The target is a MerR family transcriptional regulator from Actinomycetota, shown here as a sequence that may be only one of its domains.

Target sequence: MADDHGDRRRGRDGAVYVISVAAELAGMHPQTLRAYERSGLVSPERSSGNVRRYSDADVERLHQIQDLTSQGLNLIGVKMVLELRGRLAAAQQRIARLESELERMADRLRDEVAAAHREHRHELVPVSRGAIEIWRKYDR

Starting design, a nanobody (VHH) numbered sequentially along the chain: QVQLVESGGGLVQAGGSLRLSCAASGFSVSGSYSAWYRQAPGKEREWVAAINGSGGNTKYADSVKGRFTISRDNAKNTVYLQMNSLKPEDTAVYYCYVFKGSPYWGQGTQVTVSA

Predicted starting complex, target first:
Amino acid sequence: MADDHGDRRRGRDGAVYVISVAAELAGMHPQTLRAYERSGLVSPERSSGNVRRYSDADVERLHQIQDLTSQGLNLIGVKMVLELRGRLAAAQQRIARLESELERMADRLRDEVAAAHREHRHELVPVSRGAIEIWRKYDR
Amino acid sequence: QVQLVESGGGLVQAGGSLRLSCAASGFSVSGSYSAWYRQAPGKEREWVAAINGSGGNTKYADSVKGRFTISRDNAKNTVYLQMNSLKPEDTAVYYCYVFKGSPYWGQGTQVTVSA
């Protein structure tokens, strides 16, 4: 029995659970799982033959629903919290991408400044007038 | 490696007690859904007890209510099943189950309750 579950690793087999297995993994009655589906809280895929198939992500969502209901939220409140969590995750991803873009822009600016300094060094090689001159500043 | 290792099984007389432990390595059980299942010879695996991610809600099969207690110690990264007032029908291999992003199963520990 335990050996069969080792083949359910996500990402390798594209784990797809029928409702009885998903309900077992989520620790709930299948009727409860159907009620959540009717309420739009979980949306399992359908295989050929129109059989409901639940992913590891769906099982994780079922556990999140149970955790929130155990804290006293009704299903409308659960739906709102799960939506807000999704929006927060998306915002955090956006921030991470923007920070990465800023780093790349800073790197390009540093490279441009270094290139300008190399050009300036060539301009510092002998001045035809012989006098010490104030080096040009780049204001770009 | 991700691994769950059960311990604490053995032979005990009816009316006795055992405490099963399920030590996780490679991931934290904090915030996970954790459960115990059991399978007696010739029977299908059955759910026994569960504790939700926050730890504030525990659930039990009717056959074990009032006798078994599931708990989780996040500092020790371990899930427990305290089994009291054991009966011969509790004889089974007990499996630890933890869901965190994906399902993880232990290899099982034998519990035998003699009449």

Every structure and every outcome described here is computed, not measured, so the verdicts are predictions about binding and not observations of it.

The first variant carries phenylalanine 99 to alanine, in the third CDR loop of the binder. If the binder takes on this substitution, its engagement with the target will likely be impaired, and the starting design remains the parent sequence. In the parent, the Phe99 ring lies against target residues Asp56, Val59, Glu60 and His63. With alanine there, the model no longer settles on a placement it trusts. A likely reason is size: a methyl group cannot cover the surface that an aromatic ring covers.

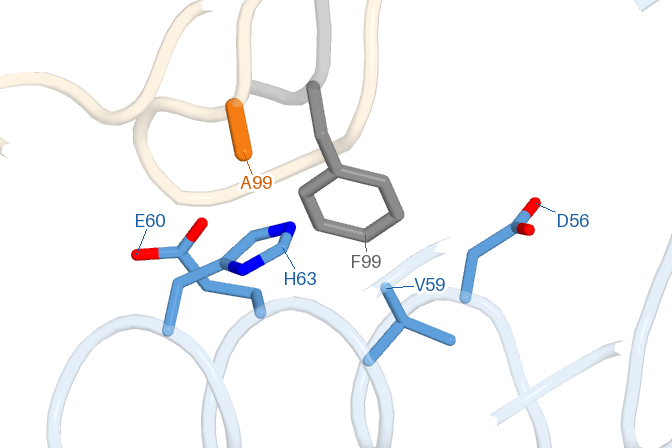
Phenylalanine 99 to alanine, with the old side chain in gray, the new one in orange and target residues Asp56, Val59, Glu60 and His63 in blue. Dashes in these pictures mark polar contacts in a single prediction; the description keeps to bonds found in a majority of the models.

The next variant carries serine 54 to methionine, in the second CDR loop. Provided this substitution is present, the binder's hold on the target is predicted to tighten by a large margin, and the variant becomes the parent sequence. Ser54 had been hydrogen bonded to the target's Asp67. Met54 gives that up and keeps no steady contact of its own. The binder shifts in its modelled pose, however, and two contacts appear elsewhere: Asn52 hydrogen bonds to the backbone of target His63, and Pro103 rests against target Leu25. These may contribute, but the contacts do not really explain so large a gain from a side chain that touches so little.

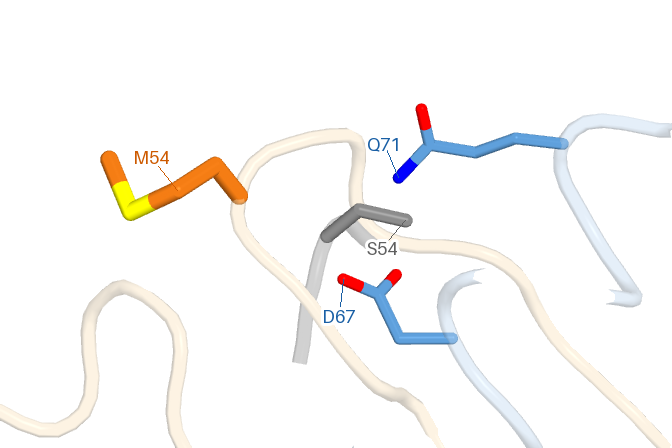
Serine 54 to methionine, with target residues Asp67 and Gln71.

Three substitutions come together in the following variant: asparagine 52 to aspartate, tyrosine 97 to arginine and glycine 101 to serine. There is reason to expect that this combination makes binding to the target much weaker, so the parent sequence is unchanged. In the parent, Asn52 hydrogen bonds to the backbone of target His63. Tyr97, in the third CDR loop, packs against target Leu25 and hydrogen bonds to its backbone, while Gly101 only grazes Asp56. None of the three new residues is placed with confidence. Putting a charged arginine where a tyrosine met a leucine is a plausible source of trouble, but the variant cannot say which substitution does the harm.

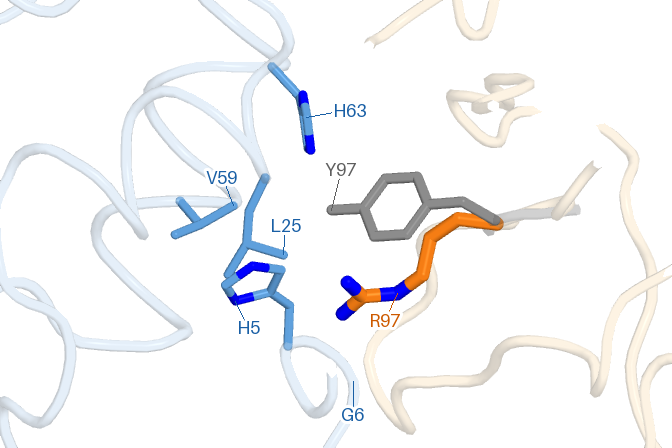
Tyrosine 97 to arginine, the variant laid onto the earlier design's pose, with target residues His5, Gly6, Leu25, Val59 and His63.

Asparagine 52 to lysine is made alone in the next variant. Predicted binding to the target under this substitution is severely impaired, and the parent sequence stands. Asn52 offers a small, neutral side chain that hydrogen bonds to the backbone of target His63; with lysine, no reliable pose emerges. The longer, charged side chain may simply not fit where the asparagine did. Charge alone is not a satisfying account, since the target's acidic Asp67 is close by and might have been expected to welcome a lysine.

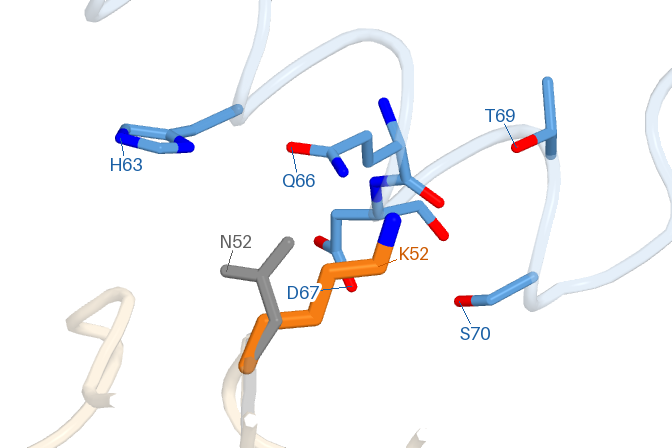
Asparagine 52 to lysine, the variant laid onto the earlier design's pose, with target residues His63, Gln66, Asp67, Thr69 and Ser70.

Lysine 59 to methionine comes next, near the end of the second CDR loop. If the binder takes on this substitution, its engagement with the target will likely be enhanced, and the variant becomes the parent sequence. Lys59 scarcely met target Gln66, whereas Met59 lies along Gln66, Asp67 and Ser70. Around it, Tyr33 gains a hydrogen bond to Gln66, Tyr37 one to the backbone of Leu25, and Asn57 one to the backbone of Asp67. Asn52 loses its bond to the His63 backbone, and Asn57 no longer packs on Ser70. The inference is that a long, uncharged side chain can settle against this surface more easily than a charged one.

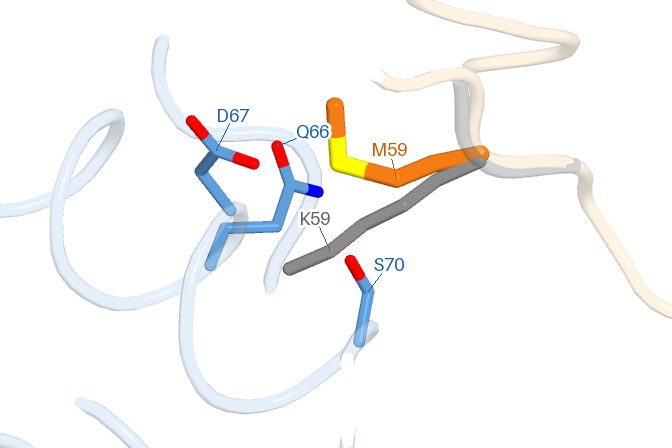
Lysine 59 to methionine, the old binder laid onto the new pose, with target residues Gln66, Asp67 and Ser70.

The second CDR loop then takes three substitutions at once: asparagine 52 to aspartate, methionine 54 to glycine and glycine 55 to aspartate. Provided all three are present, the binder's hold on the target is predicted to loosen drastically, and the parent sequence is kept. Before, Asn52 lightly touched target His63, Gln64 and Asp67, while Met54 and Gly55 had no steady partner. Now the binder sits differently: Asp55 packs on target Leu75 and hydrogen bonds to its backbone, and Asp52 and Gly54 make only passing contacts nearby. An acidic residue at 52 could be repelled by Asp67, which would fit the move away, but the three effects cannot be separated.

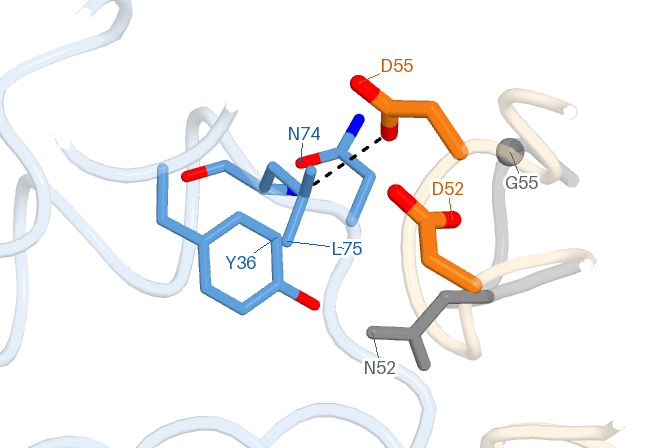
Asparagine 52 to aspartate and glycine 55 to aspartate, the old binder laid onto the new pose, with target residues Tyr36, Asn74 and Leu75.

Serine 102 to glycine, in the third CDR loop, is the only change in the variant that follows. There is reason to expect that it makes binding to the target neither stronger nor weaker, and the parent sequence is not replaced. Ser102 just brushes target Asp56, and Gly102 does the same. With so little resting on this side chain, removing it probably costs little.

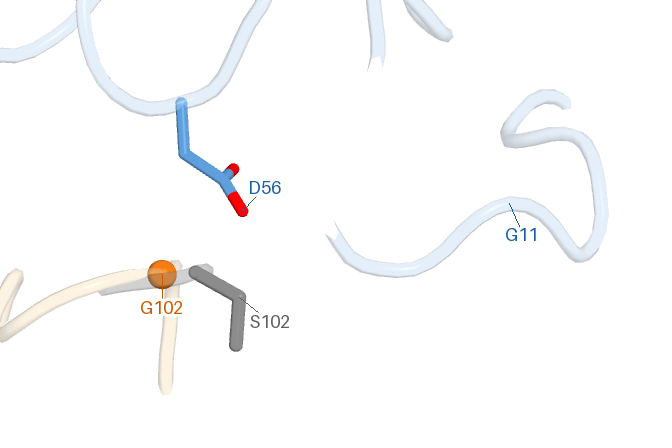
Serine 102 to glycine, with target residues Gly11 and Asp56.

The same loop now takes tyrosine 97 to serine, glycine 101 to tyrosine and serine 102 to arginine. Predicted binding to the target under this combination is impaired, and the parent sequence holds its place. Tyr97 had packed on target Leu25 and His63, with hydrogen bonds to His63 and to the Leu25 backbone; Ser97 keeps no steady contact. Tyr101 and Arg102 only skim Asp56, with Tyr101 also near Glu60. The pose shifts, and the hydrogen bonds from Tyr33 to Gln66, Tyr37 to the Leu25 backbone and Asn57 to the Asp67 backbone disappear. Serine is probably too small to replace the tyrosine's packing, though its two companions may share the blame.

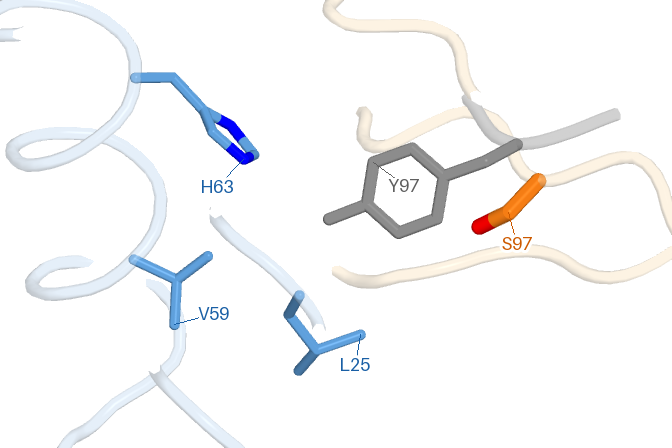
Tyrosine 97 to serine, with target residues Leu25, Val59 and His63.

Tyrosine 33 to serine, in the first CDR loop, is next combined with glycine 101 to isoleucine and serine 102 to threonine. If the binder takes on these substitutions, its engagement with the target will likely be badly impaired, so the parent sequence carries on. Tyr33 packs on target His63 and Gln66 and hydrogen bonds to Gln66, while Gly101 and Ser102 sit at the edge, near Arg12 and Asp56. The model finds no dependable placement for the new residues. Losing the aromatic ring at 33 is a reasonable suspect, but the combination does not prove it.

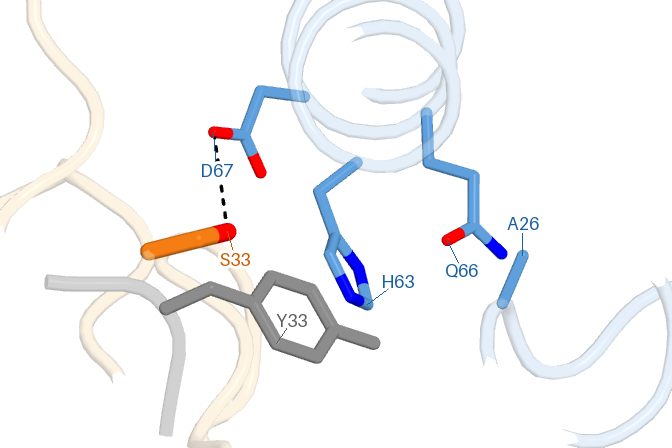
Tyrosine 33 to serine, with target residues Ala26, His63, Gln66 and Asp67.

Another triple follows: tyrosine 33 to histidine, asparagine 57 to glutamine and glycine 101 to asparagine. Provided these are present, the binder's hold on the target is predicted to loosen greatly, and the parent sequence remains. Besides the Tyr33 contacts with His63 and Gln66, this variant disturbs Asn57, which hydrogen bonds to target Asp67 and Ser70 and packs on Asp67 and Gln71. No trustworthy pose results. Histidine is aromatic but smaller than tyrosine, and glutamine is longer than asparagine, so either could upset the fit.

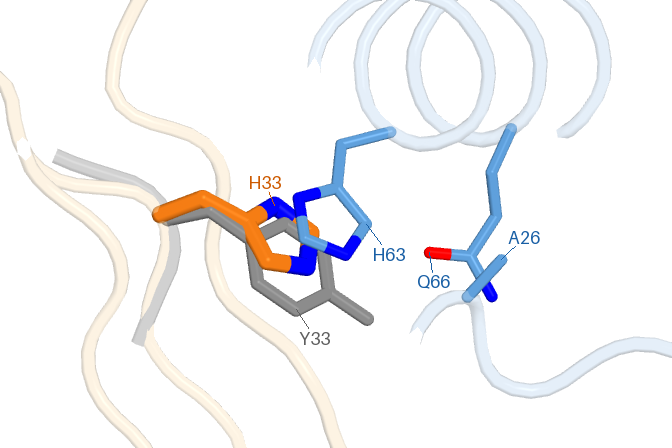
Tyrosine 33 to histidine, the variant laid onto the earlier design's pose, with target residues Ala26, His63 and Gln66.

Tyrosine 97 to leucine is made on its own. There is reason to expect that it makes binding to the target neither stronger nor weaker, and the parent sequence is retained. Leu97 merely touches target Leu25, having lost the tyrosine's packing and hydrogen bonds. Tyr33, Tyr37 and Asn57 also lose hydrogen bonds, to Gln66 and to the backbones of Leu25 and Asp67 respectively. In return, Asn52 bonds to Gln66 and to the His63 backbone, and Asn57 packs on Ser70. These gains may offset the losses, and leucine at least keeps a greasy side chain facing Leu25.

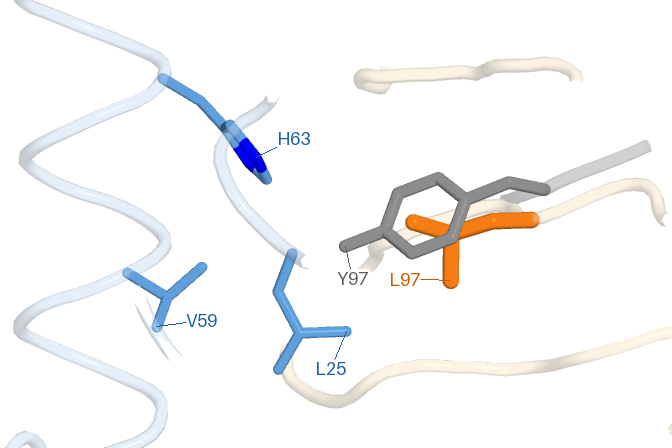
Tyrosine 97 to leucine, with target residues Leu25, Val59 and His63.

Valine 29 to isoleucine alters the first CDR loop. Predicted binding to the target under this substitution is preserved, and the parent sequence does not change. Neither side chain has a steady contact with the target, and the two are alike in character, which probably accounts for the result. Asn57 does lose its hydrogen bond to the Asp67 backbone and its packing on Asp67, apparently without much consequence.

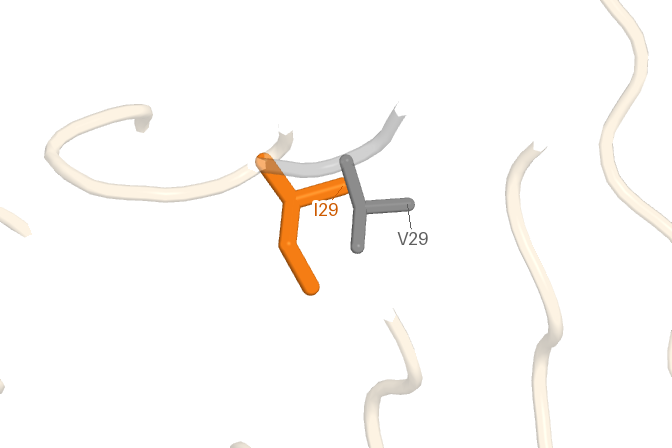
Valine 29 to isoleucine, with no target residue close enough to be drawn.

The next variant joins tyrosine 97 to methionine, phenylalanine 99 to glycine and serine 102 to alanine. If the binder takes on all three, its engagement with the target will likely be severely impaired, and the parent sequence stays in place. Tyr97 covers target Leu25 and His63, and Phe99 covers Asp56, Val59, Glu60 and His63; the altered loop is not placed with confidence. Glycine has no side chain with which to replace the Phe99 ring, a probable contributor, though the variant does not isolate it.

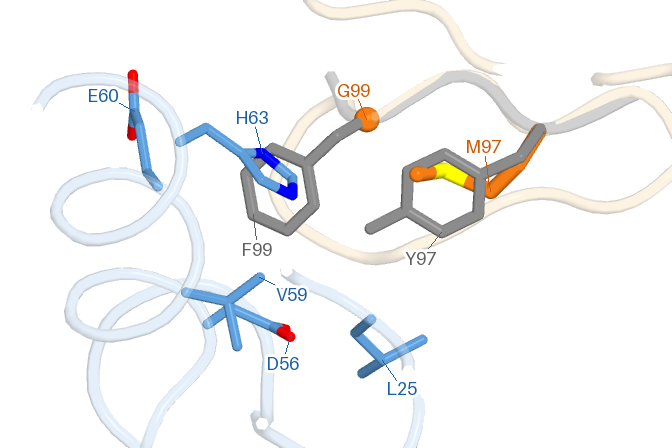
Tyrosine 97 to methionine and phenylalanine 99 to glycine, the variant laid onto the earlier design's pose, with target residues Leu25, Asp56, Val59, Glu60 and His63.

Tyrosine 33 to phenylalanine removes a single hydroxyl group. Provided this substitution is present, the binder's hold on the target is predicted to loosen dramatically, and the parent sequence persists. The aromatic ring is still there, but the hydrogen bond to target Gln66 is no longer possible, and the model loses its confident pose. This suggests the hydroxyl matters, although one hydrogen bond seems a modest explanation for so large a drop.

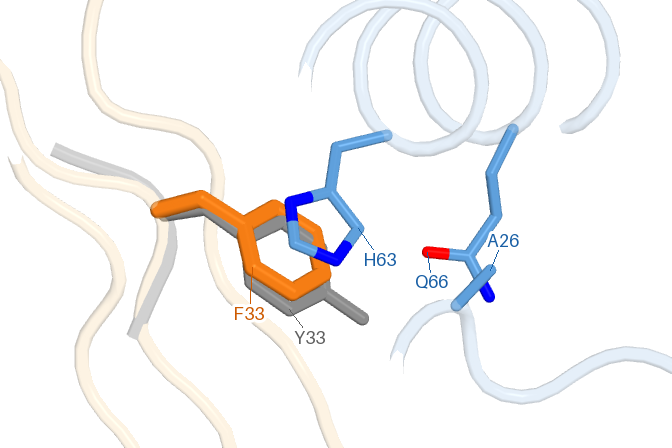
Tyrosine 33 to phenylalanine, the variant laid onto the earlier design's pose, with target residues Ala26, His63 and Gln66.

Tyrosine 33 to threonine does the reverse, keeping a hydroxyl but dropping the ring. There is reason to expect that it makes binding to the target far weaker, and the parent sequence is again kept. The tyrosine's packing on His63 and Gln66 has no confident successor. Threonine is probably too small to span the same surface.

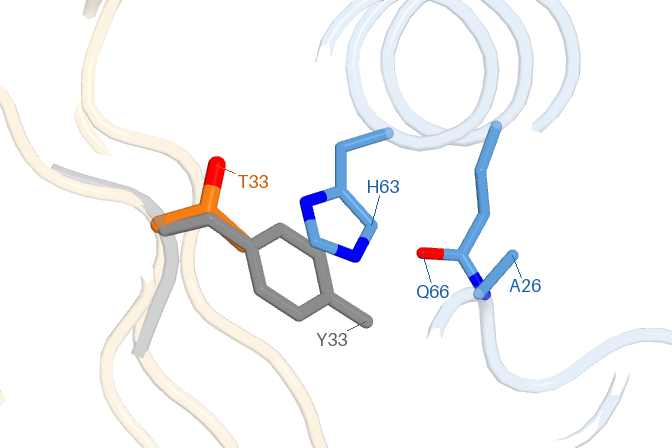
Tyrosine 33 to threonine, the variant laid onto the earlier design's pose, with target residues Ala26, His63 and Gln66.

The second CDR loop next takes asparagine 52 to isoleucine, methionine 54 to serine and asparagine 57 to serine. Predicted binding to the target under this combination is severely impaired, and the parent sequence is undisturbed. The binder adopts a different pose. Ile52 packs on target Tyr36 and Thr69, Ser54 hydrogen bonds to the backbones of Thr69 and Ser70, and Ser57 has only slight contact with Asn74 and Leu75. The hydrogen bonds from Asn57 to Asp67 and Ser70 are gone, and serine may be too short to recover them. New contacts do form, but they evidently do not compensate in the prediction.

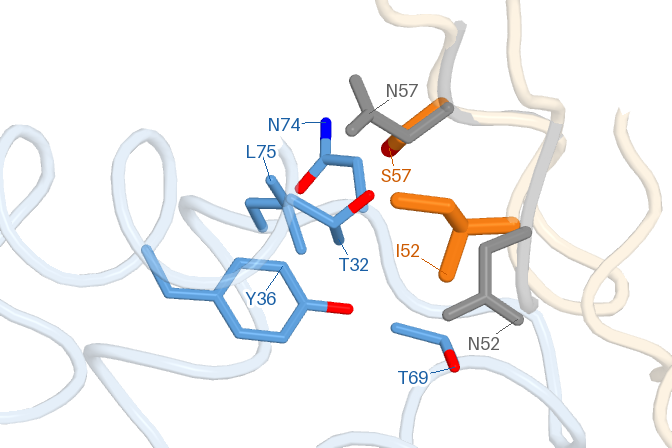
Asparagine 57 to serine and asparagine 52 to isoleucine, the old binder laid onto the new pose, with target residues Thr32, Tyr36, Thr69, Asn74 and Leu75.

Asparagine 52 to histidine is then combined with glycine 55 to aspartate and serine 102 to glycine. If the binder takes on these three substitutions, its engagement with the target will likely be enhanced, and the variant becomes the parent sequence. Asn52 had only light contact with target His63, Gln64 and Asp67; His52 packs on all three and hydrogen bonds to Asp67. Asp55 finds no steady partner, and Gly102 merely skirts Arg10 and Asp56. Asn57 loses its bond to the Asp67 backbone. The larger, aromatic histidine is the likeliest source of the gain, since it alone acquires substantial contacts, but it was not tested by itself.

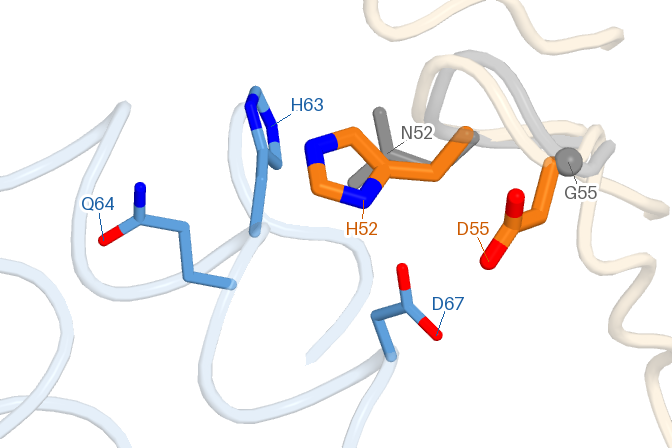
Asparagine 52 to histidine and glycine 55 to aspartate, with target residues His63, Gln64 and Asp67.

Tyrosine 33 to aspartate is made in this new parent. Provided it is present, the binder's hold on the target is predicted to loosen severely, and the parent sequence is unaltered. Tyr33 again supplies packing on His63 and Gln66 and a hydrogen bond to Gln66, and aspartate leaves the model without a confident pose. A short, charged side chain is a poor substitute for a broad aromatic one.

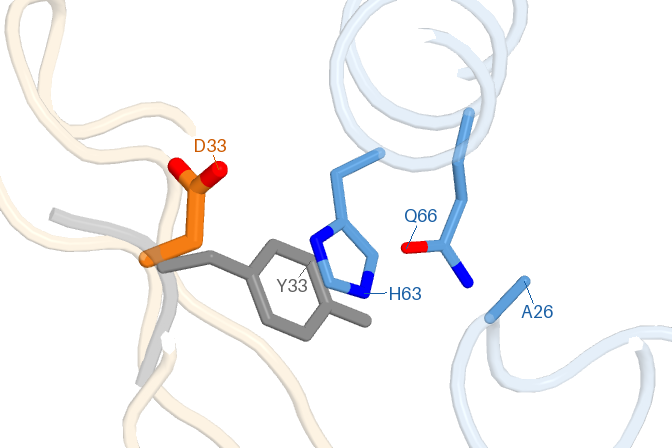
Tyrosine 33 to aspartate, the variant laid onto the earlier design's pose, with target residues Ala26, His63 and Gln66.

The best design overall is therefore the parent of that last variant. It carries histidine 52, methionine 54, aspartate 55, methionine 59 and glycine 102, and is predicted to bind far better than the starting design.

Final design: QVQLVESGGGLVQAGGSLRLSCAASGFSVSGSYSAWYRQAPGKEREWVAAIHGMDGNTMYADSVKGRFTISRDNAKNTVYLQMNSLKPEDTAVYYCYVFKGGPYWGQGTQVTVSA

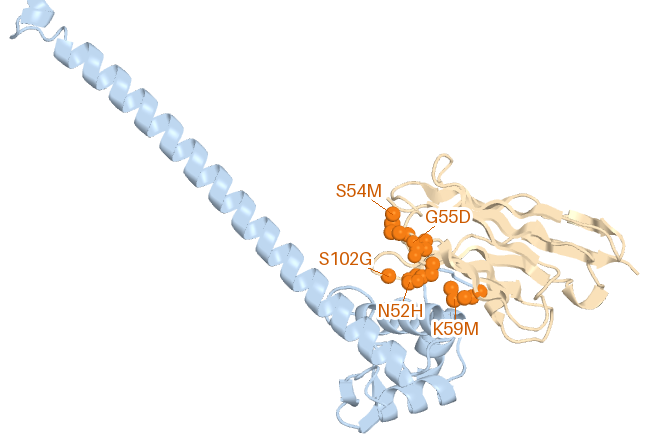
The whole final complex, target in pale blue and binder in pale orange, with the side chains that differ from the start shown as orange spheres.

What the predictions favor is a binder that lays aromatic and long, uncharged side chains across the target's helical surface, with a few polar groups reaching Gln66 and Asp67. Position 33 is the strictest. It wants tyrosine, ring and hydroxyl together: phenylalanine, threonine and aspartate each fail badly alone, and serine and histidine fail in combinations. Position 99 wants a large aromatic residue over Asp56, Val59, Glu60 and His63; alanine weakens binding by itself, and glycine appears in a poor combination.

Position 97 is more forgiving. Tyrosine and leucine are predicted to serve about equally well, while arginine, serine and methionine appear only in losing combinations, so their individual effects remain open. Position 59 favors methionine over lysine, beside Gln66, Asp67 and Ser70. Position 54 favors methionine over serine, for reasons the contacts leave unclear.

At position 52, histidine looks best suited to His63, Gln64 and Asp67, though it arrived with two other changes. Lysine is to be avoided there; aspartate and isoleucine are doubtful, having failed only in company. Asparagine 57 is worth keeping for its bonds to Asp67 and Ser70, although its replacements were never tested singly. Glycine 101 is best left alone until a substitution is tried by itself. Positions 29 and 102 tolerate the small changes tested alone and offer little to gain, and aspartate 55 has appeared in both a strong and a weak combination, so its own value is unknown.